# Fitting a helical minibinder to a MoaD/ThiS family protein

This site on a MoaD/ThiS family protein from Actinomycetota poses a mixed chemical problem: a nonpolar patch of proline, valine and phenylalanine lies among polar groups and charges of both signs. A binder has to cover the patch while accommodating neighbors that need water or a polar partner.

Target sequence: MEVDLTTFTREENVPVAVRIPTVFRKFTSGESQVQVDPGTIGDLIGQLDNRYPGFKRQVLTDDGSLHRFVNVYVNDEDIRYIERLDTRATEGDTVSLLPSVAGGSDRLDDRGH

Starting binder, with 74 residues and two helices: SREEEIEEIEEDLEDLRQFIVIFFELIENFKEKLEAGEEISEKEEKENRHYAELYADARRAYAELKARLEALQQ

This is the structural model for those sequences.
């Protein structure tokens, strides 16, 4: 009993939550959110692939870059404007896999139409 | 709770809708290359097969979530 309380209080590392879009859910055994250890986005994808073999190829091309249909966000920031797969997710961050057209309004109208 | 589940489903449906559009466009682009007689690499063919699988999965998931949403709103 005393050891249980000590062990419980020592769990101070807060994992990163990865939100899995429904299109990838069959590759995570139906999980819509998976917790992983902090690290770069590339590290997190590797952790997911270790737990769910085949997941990485759904998100990364053979060359190791993101497929063009998916974007990754760390707490609402698109990693393309940070360091891409080298972007770090830290304790308590939420990482979201979203359609590539989601997010910012980069419509053609930006050019004064 | 029921309200939380409804909101999650609605978010998932919106994401699925956007994925479906993207996959459809990628598949159509591949088809246009074939119809134009362009050479298609093994990488492109593999990618298109992957897009087609994801497209079908996304449409199936959309229908399933839509039905669940309707059941929750009874």
């Amino acid at each position: 009993m005393e050891v249980d309380l000590t062990t419980f209080t020592r769990e101070e590392n807060v994992p990163v939550a990865v939100r899995i879009p429904t299109v990838f859910r069959k590759f995570t055994s139906g999980e819509s959110q998976v917790q992983v250890d902090p690290g770069t986005i590339g590290d997190l994808i590797g952790q997911l692939d270790n737990r769910y073999p085949g997941f990485k190829r759904q998100v990364l091309t053979d060359d190791g870059s993101l497929h063009r249909f998916v974007n990754v966000y760390v707490n609402d920031e698109d990693i393309r404007y940070i360091e891409r797969l080298d972007t770090r997710a830290t304790e308590g961050d939420t990482v979201s896999l979203l359609p590539s057209v989601a997010g910012g309004s980069d419509r053609l109208d930006d050019r004064g139409h | 709770s029921r309200e939380e589940e409804i909101e999650e489903i609605e978010e998932d449906l919106e994401d699925l809708r956007q994925f479906i559009v993207i996959f459809f466009e990628l598949i159509e682009n591949f088809k246009e290359k074939l119809e134009a007689g362009e050479e298609i690499s093994e990488k492109e063919e593999k990618e298109n097969r992957h897009y087609a699988e994801l497209y079908a999965d996304a449409r199936r998931a959309y229908a399933e979530l839509k039905a669940r949403l309707e059941a929750l709103q009874q």

All structures and binding outcomes here are computed predictions, untested by experiment. Each mutant is made from, and compared with, the best design so far, called the template. Residues belong to the binder unless assigned to the target.

## The nonpolar patch and its borders

What happens on changing Phe23 to Tyr and Asp57 to Glu?

Prediction: The mutant is expected to be a much weaker binder, so the template stays. In the template, Phe23 on helix 1 rests against target Val23 and Phe69, while Asp57 on helix 2 forms a salt bridge with target Lys26. Burying a hydroxyl or lengthening the acid could be costly, but the mutant cannot be placed reliably enough to tell.

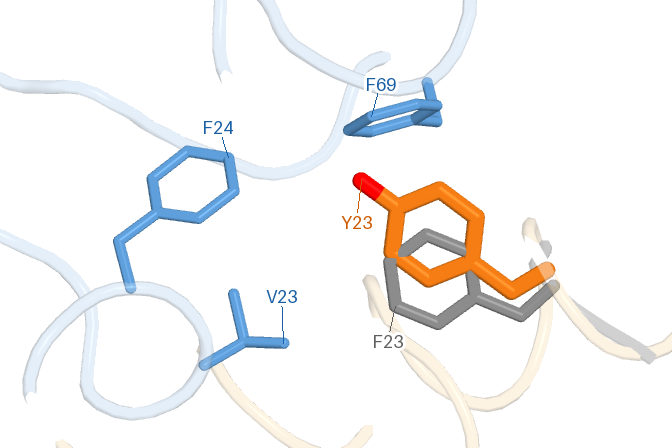
Phe23 to Tyr is overlaid near target Val23, Phe24 and Phe69, with the old side chain gray, the new one orange and target residues blue. Only one of the repeated predictions is pictured each time, with dashes for its possible hydrogen bonds; the text goes by what most predictions agree on, which may be fewer bonds.

How does the binder fare with Ile22 to Thr and Leu54 to Phe?

Prediction: Weaker binding is expected, and neither change is kept. Ile22 contacts target Phe69, Pro99 and Val101, and Leu54 meets the same phenylalanine from helix 2. Threonine adds polarity and phenylalanine adds bulk; either might disturb this packing, though no dependable bound arrangement emerges.

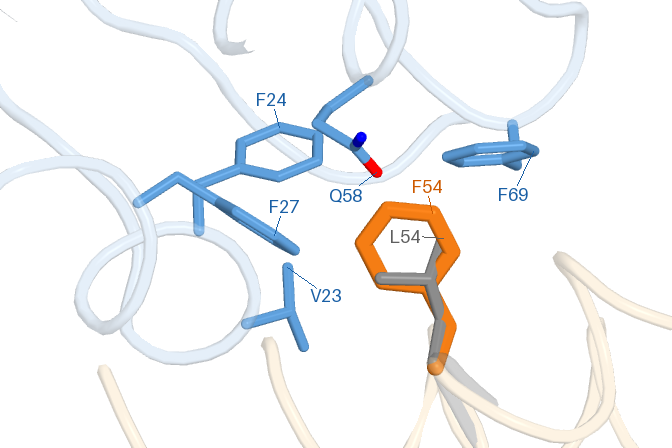
Leu54 to Phe is shown among target Val23, Phe24, Phe27, Gln58 and Phe69.

What about Asp12 to Gln with Ile22 to Val?

Prediction: This mutant is expected to be a stronger binder and becomes the template. Gln12 settles against target Thr22, which aspartate only grazed. Val22, smaller but still nonpolar, keeps target Phe69 and trades target Pro99 and Val101 for Ser100. The binder shifts: Asp15 and Gln18 ease off target Pro99, and Asp15 now meets target Pro21 and hydrogen bonds to target Thr22 through both its backbone and side chain. Those bonds may account for the gain.

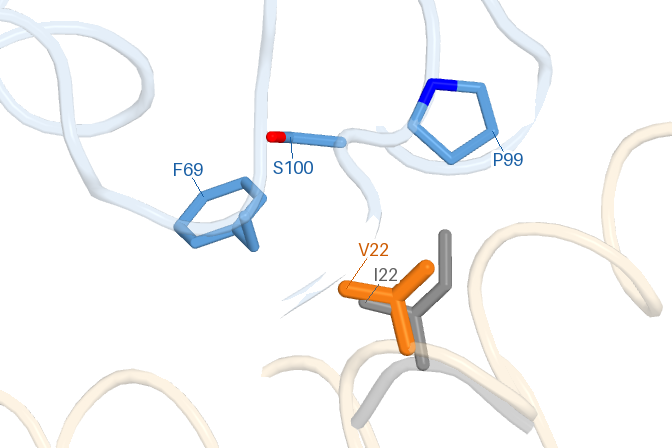
Ile22 to Val appears beside target Phe69, Pro99 and Ser100.

What follows from Gln18 to Ala, Phe30 to Tyr and Ala61 to Leu?

Prediction: A stronger binder is expected, and all three changes carry forward. Position 18 skims target Pro99 before and after, and position 30 has no lasting contact either way. The longer Leu61 just reaches target Thr22 from helix 2. Such small differences do not clearly explain the improvement.

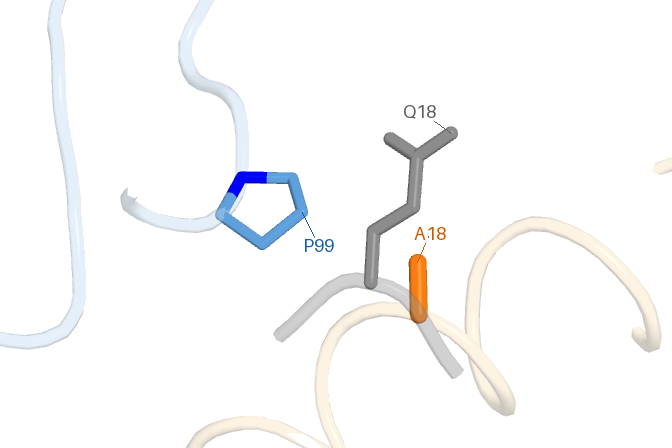
Gln18 to Ala is shown next to target Pro99.

How do Asp15 to Glu, Leu26 to Asn and Tyr51 to Arg affect binding?

Prediction: The result is expected to be a much weaker binder and is set aside. Glu15 preserves the contacts of aspartate. Leu26 lay against target Arg68 and Phe69, which the polar Asn26 hardly reaches, a plausible source of the loss. Arg51 still meets target Phe69 from helix 2, but Phe19 loses that ring. His50 gains a hydrogen bond to target Gln58, and Leu54 gains contact with target Phe24.

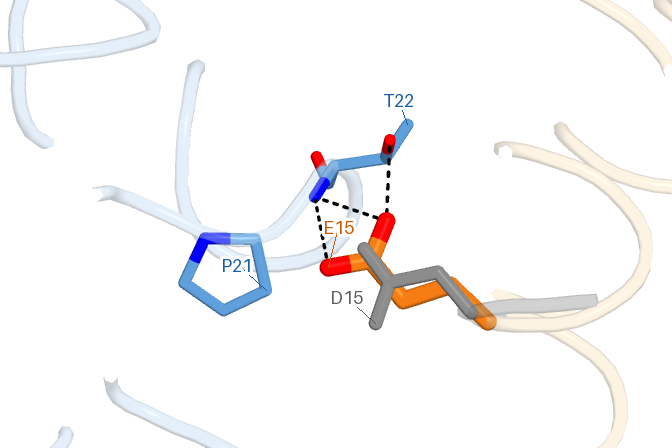
Asp15 to Glu appears with target Pro21 and Thr22.

What if the changes are Gln12 to Trp, Leu54 to Ile and Leu61 to Tyr?

Prediction: Binding is expected to be much weaker, leaving the template in place. Gln12 and Leu61 both border target Thr22, while Leu54 contacts target Phe27 and Phe69. Two large rings might crowd the threonine, and isoleucine branches closer to the backbone than leucine. Without a reliable model of the complex, these remain guesses.

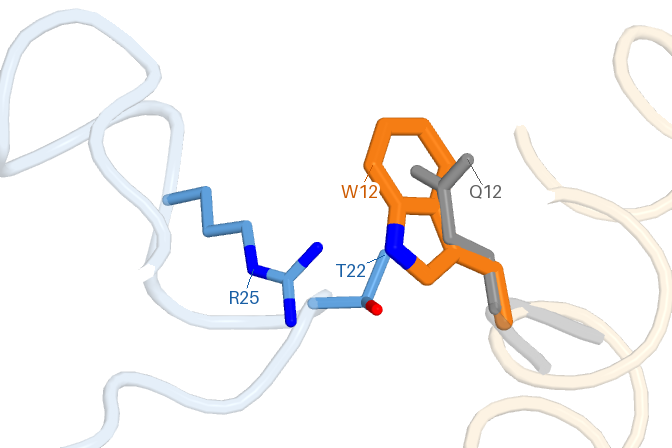
Gln12 to Trp is overlaid near target Thr22 and Arg25.

And Ala18 to Phe, Phe23 to Tyr and Glu47 to Trp?

Prediction: This too is expected to be a much weaker binder, and it is dropped. In the template, Ala18 brushes target Pro99, Glu47 brushes target Thr61 and Arg68, and Phe23 sits on the nonpolar patch. The mutant's placement is uncertain. Both mutants carrying Tyr23 fare badly, which casts suspicion on its hydroxyl without isolating it.

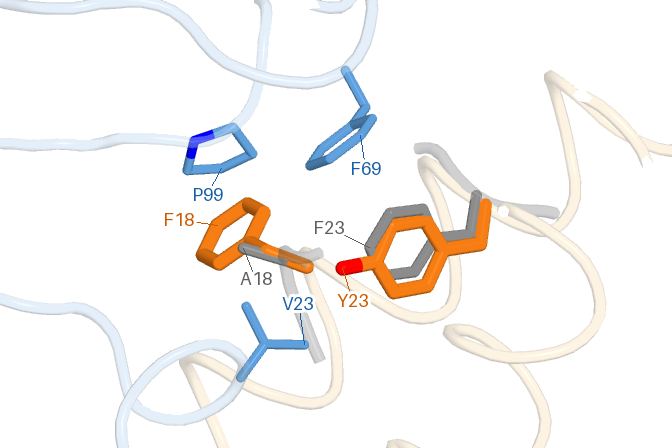
Phe23 to Tyr and Ala18 to Phe are overlaid near target Val23, Phe69 and Pro99.

## The charged loop and the target's helices

What comes of Lys46 to Tyr, Glu47 to Asn and Tyr51 to Trp, all on helix 2?

Prediction: A much weaker binder is expected, so none is adopted. Lys46 formed a salt bridge with target Asp62, whereas the uncharged Tyr46 only grazes target Arg57; losing that pairing may matter. Asn47 moves its faint contact to target His67. Trp51 stays against target Phe69, while Phe19 loses touch with it.

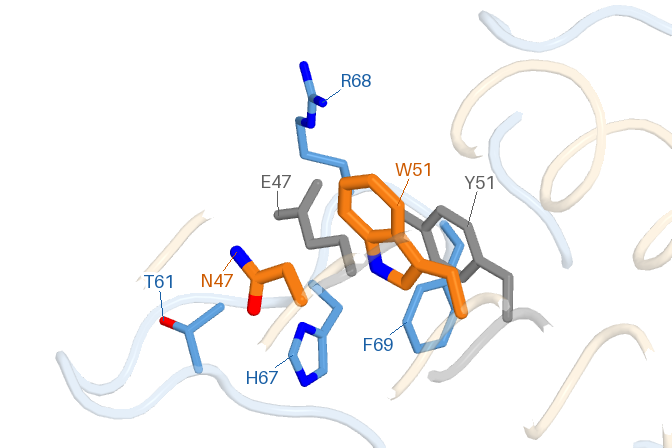
Tyr51 to Trp and Glu47 to Asn are shown with target Thr61, His67, Arg68 and Phe69.

How does a mutant with Ala18 to Asp, Lys43 to Phe and Lys46 to Ile compare?

Prediction: It is expected to bind much more weakly, and the template stands. Lys43 and Lys46 give up salt bridges to target Asp63 and Asp62, respectively, probably leaving this acidic loop poorly matched. Phe43 leans on target Thr61, Ile46 finds no steady partner, and Asp18 puts a charge near nonpolar target Pro99. The binder shifts, and His50 leaves target His67.

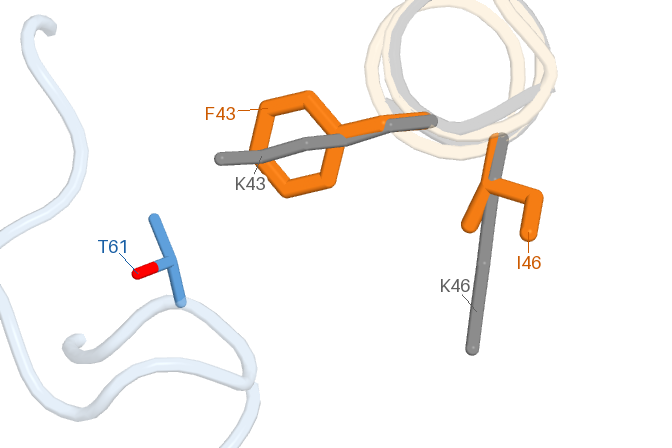
Lys43 to Phe and Lys46 to Ile appear near target Thr61.

What is the effect of Lys43 to Asn, Lys46 to Asn and His50 to Glu?

Prediction: Much weaker binding is expected, and the changes are discarded. Neither short, neutral asparagine holds a contact, so both salt bridges vanish. His50 lay against target Gln58 and His67, but Glu50 only skims the latter and may be repelled by the acidic loop. Leu16 also loses target Val23, and Leu54 loses target Phe27.

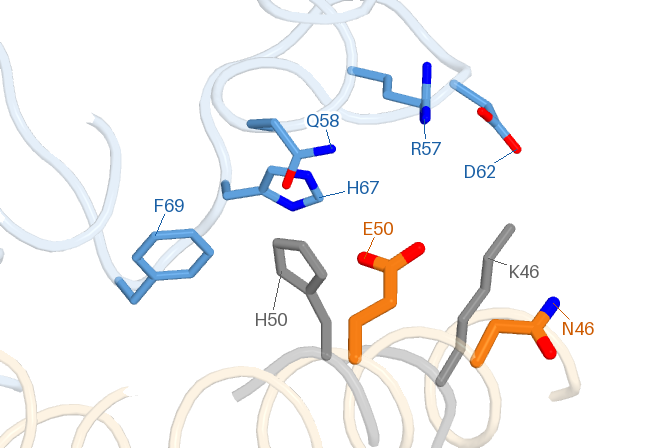
His50 to Glu and Lys46 to Asn are shown with target Arg57, Gln58, Asp62, His67 and Phe69.

What happens with Leu26 to Tyr and Tyr51 to Lys?

Prediction: The pair is expected to make a much weaker binder and is not retained. Tyr26 keeps leucine's partners, reaches target Ala102 and hydrogen bonds to the backbone of target Arg68. Lys51 still contacts target Phe69, Phe19 loses it, and Leu54 gains target Phe24. The contacts alone explain little. Like arginine earlier, Lys51 may place an unwelcome positive charge near target Arg68.

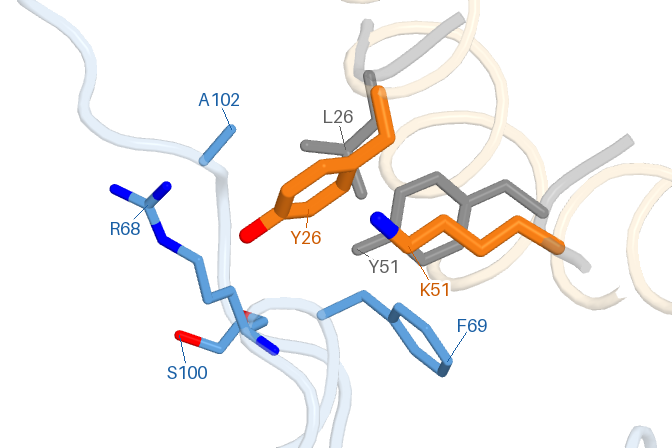
Leu26 to Tyr and Tyr51 to Lys appear with target Arg68, Phe69, Ser100 and Ala102.

Where do Gln12 to Arg, Leu16 to Ile and Asp57 to Phe lead?

Prediction: The mutant is expected to be a much weaker binder, so the template is unchanged. Where Gln12 met target Thr22, Arg12 approaches the like charge of target Arg25. Phe57 touches target Val23 and Lys26 but cannot form aspartate's salt bridge. Ile16 retains target Thr22 and Val23, while Phe23 loses that valine. Poor charge matching is a reasonable inference.

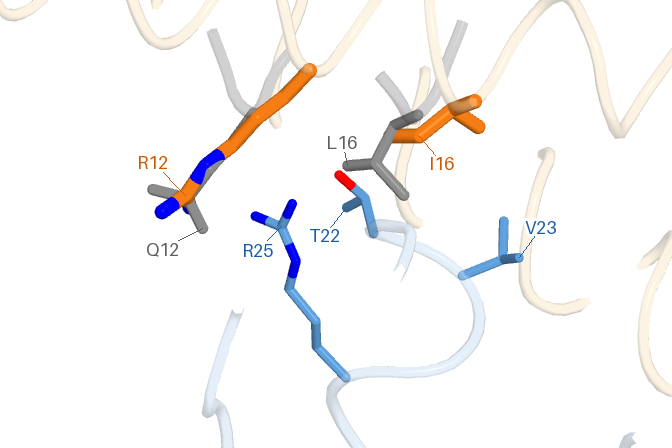
Leu16 to Ile and Gln12 to Arg are shown beside target Thr22, Val23 and Arg25.

What about Asn29 to Glu, Lys43 to Leu and Glu47 to Asn?

Prediction: Stronger binding is expected, making this the new template. Position 29 on helix 1, previously without a steady partner, forms a salt bridge with target Arg68. Leu43 rests against target Asp63 in place of lysine's salt bridge, and Asn47 sits more firmly on target Thr61. Lys46 adds packing with target Asp62, while His50 and Tyr51 hydrogen bond to target Gln58 and His67, respectively. Together, these gains seem to outweigh the lost charge pair.

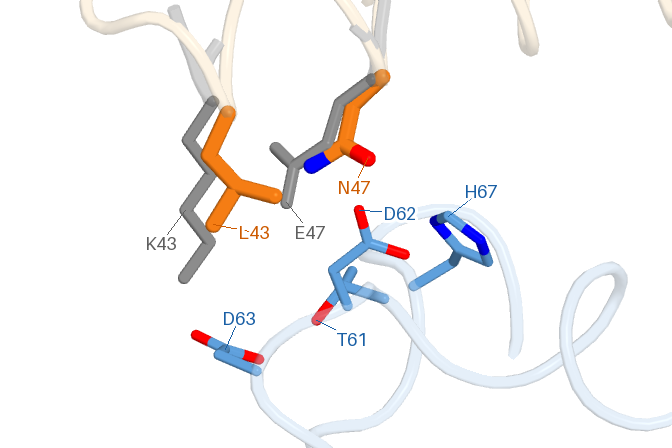
Lys43 to Leu and Glu47 to Asn appear with target Thr61, Asp62, Asp63 and His67.

## Along the binder's two helices

How do Glu38 to Ala and Ala67 to Val fare?

Prediction: Binding is expected to be about the same, and the template is retained. Neither position 38 in the connecting loop nor position 67 on helix 2 steadily contacts the target, before or after.

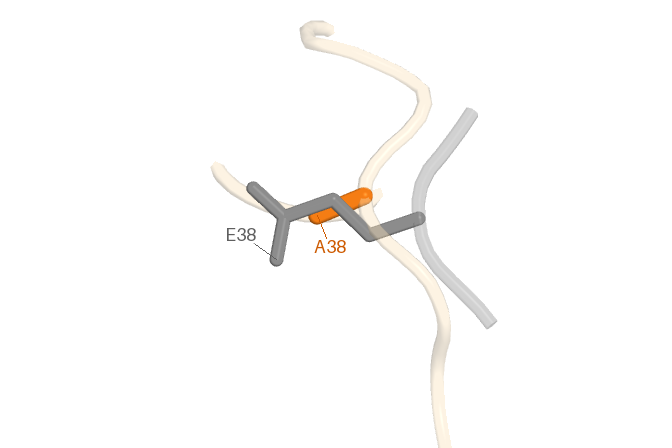
Glu38 to Ala is shown with no target residue close enough to draw.

What follows from Val21 to Ala, Glu32 to Arg and Lys66 to Gln?

Prediction: A comparable binder is expected, and the changes are not carried forward. None of these helical positions engages the target consistently in either form. Phe23 loses contact with target Val23, apparently at little cost.

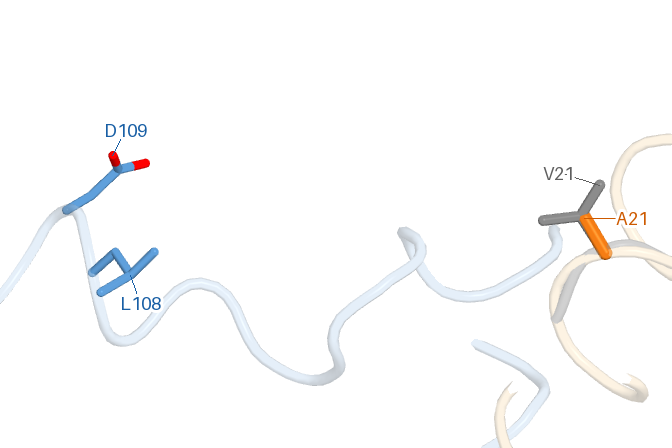
Val21 to Ala appears near target Leu108 and Asp109.

What comes of Asp15 to Glu, Glu25 to Ser and Tyr51 to Thr?

Prediction: This mutant is expected to be a stronger binder and replaces the template. Glu15 keeps target Pro21 and the hydrogen bonds to target Thr22, while Ser25 gives up target Leu108. Thr51 loses tyrosine's hydrogen bond and packing with target His67 and only grazes target Phe69. Meanwhile His50, Leu54 and Leu61 gain packing against target Phe69, Phe24 and Thr22, respectively, so a small, neutral residue at 51 may let its neighbors settle closer. Phe19 again loses target Phe69, which suggests that this loss alone does not explain the earlier setbacks.

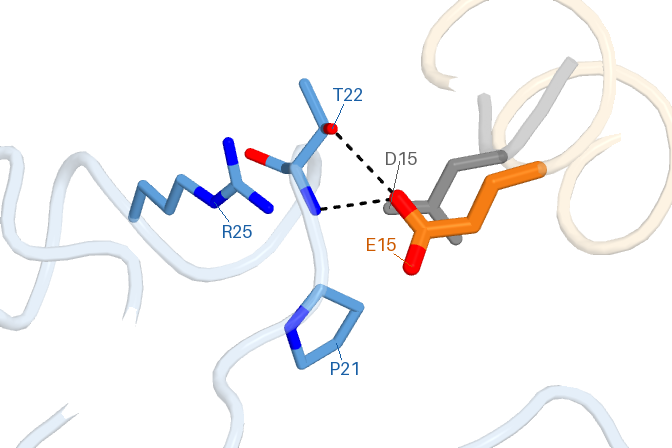
Asp15 to Glu is shown with target Pro21, Thr22 and Arg25.

## The whole interface

This last template is the best design overall and is expected to be a much stronger binder than the starting one. It carries Gln12, Glu15, Ala18, Val22, Ser25, Glu29, Tyr30, Leu43, Asn47, Thr51 and Leu61.

Final sequence: SREEEIEEIEEQLEELRAFIVVFFSLIEEYKEKLEAGEEISELEEKNNRHTAELYADARRLYAELKARLEALQQ

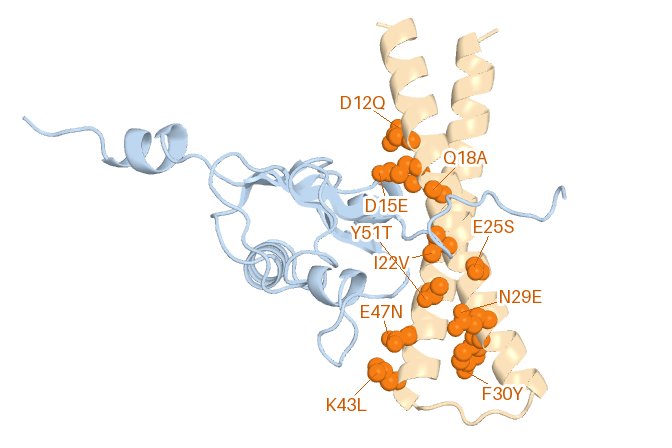
The final complex shows the target in pale blue, the binder in pale orange and side chains that differ from the start as orange spheres.

Because the changes come in groups, preferences at single positions are inferences. The predictions favor a nonpolar center of Leu16, Phe19, Val22, Phe23, Leu26 and Leu54 over the patch around target Val23, Phe69 and Pro99, with small, neutral side chains at 18 and 51. Beside it, they favor hydrogen bonds from Gln12 and an acid at 15 to target Thr22, and from His50 to target Gln58. At the rim, they favor opposite charges: Glu29 for target Arg68, Lys46 for target Asp62 and Asp57 for target Lys26.

The predictions disfavor combinations that replace Leu26, Lys46, Leu54 or Asp57, add a hydroxyl at 22 or 23, put tryptophan or a positive charge at 12 or 51, or bring an aromatic ring or an acid to 18.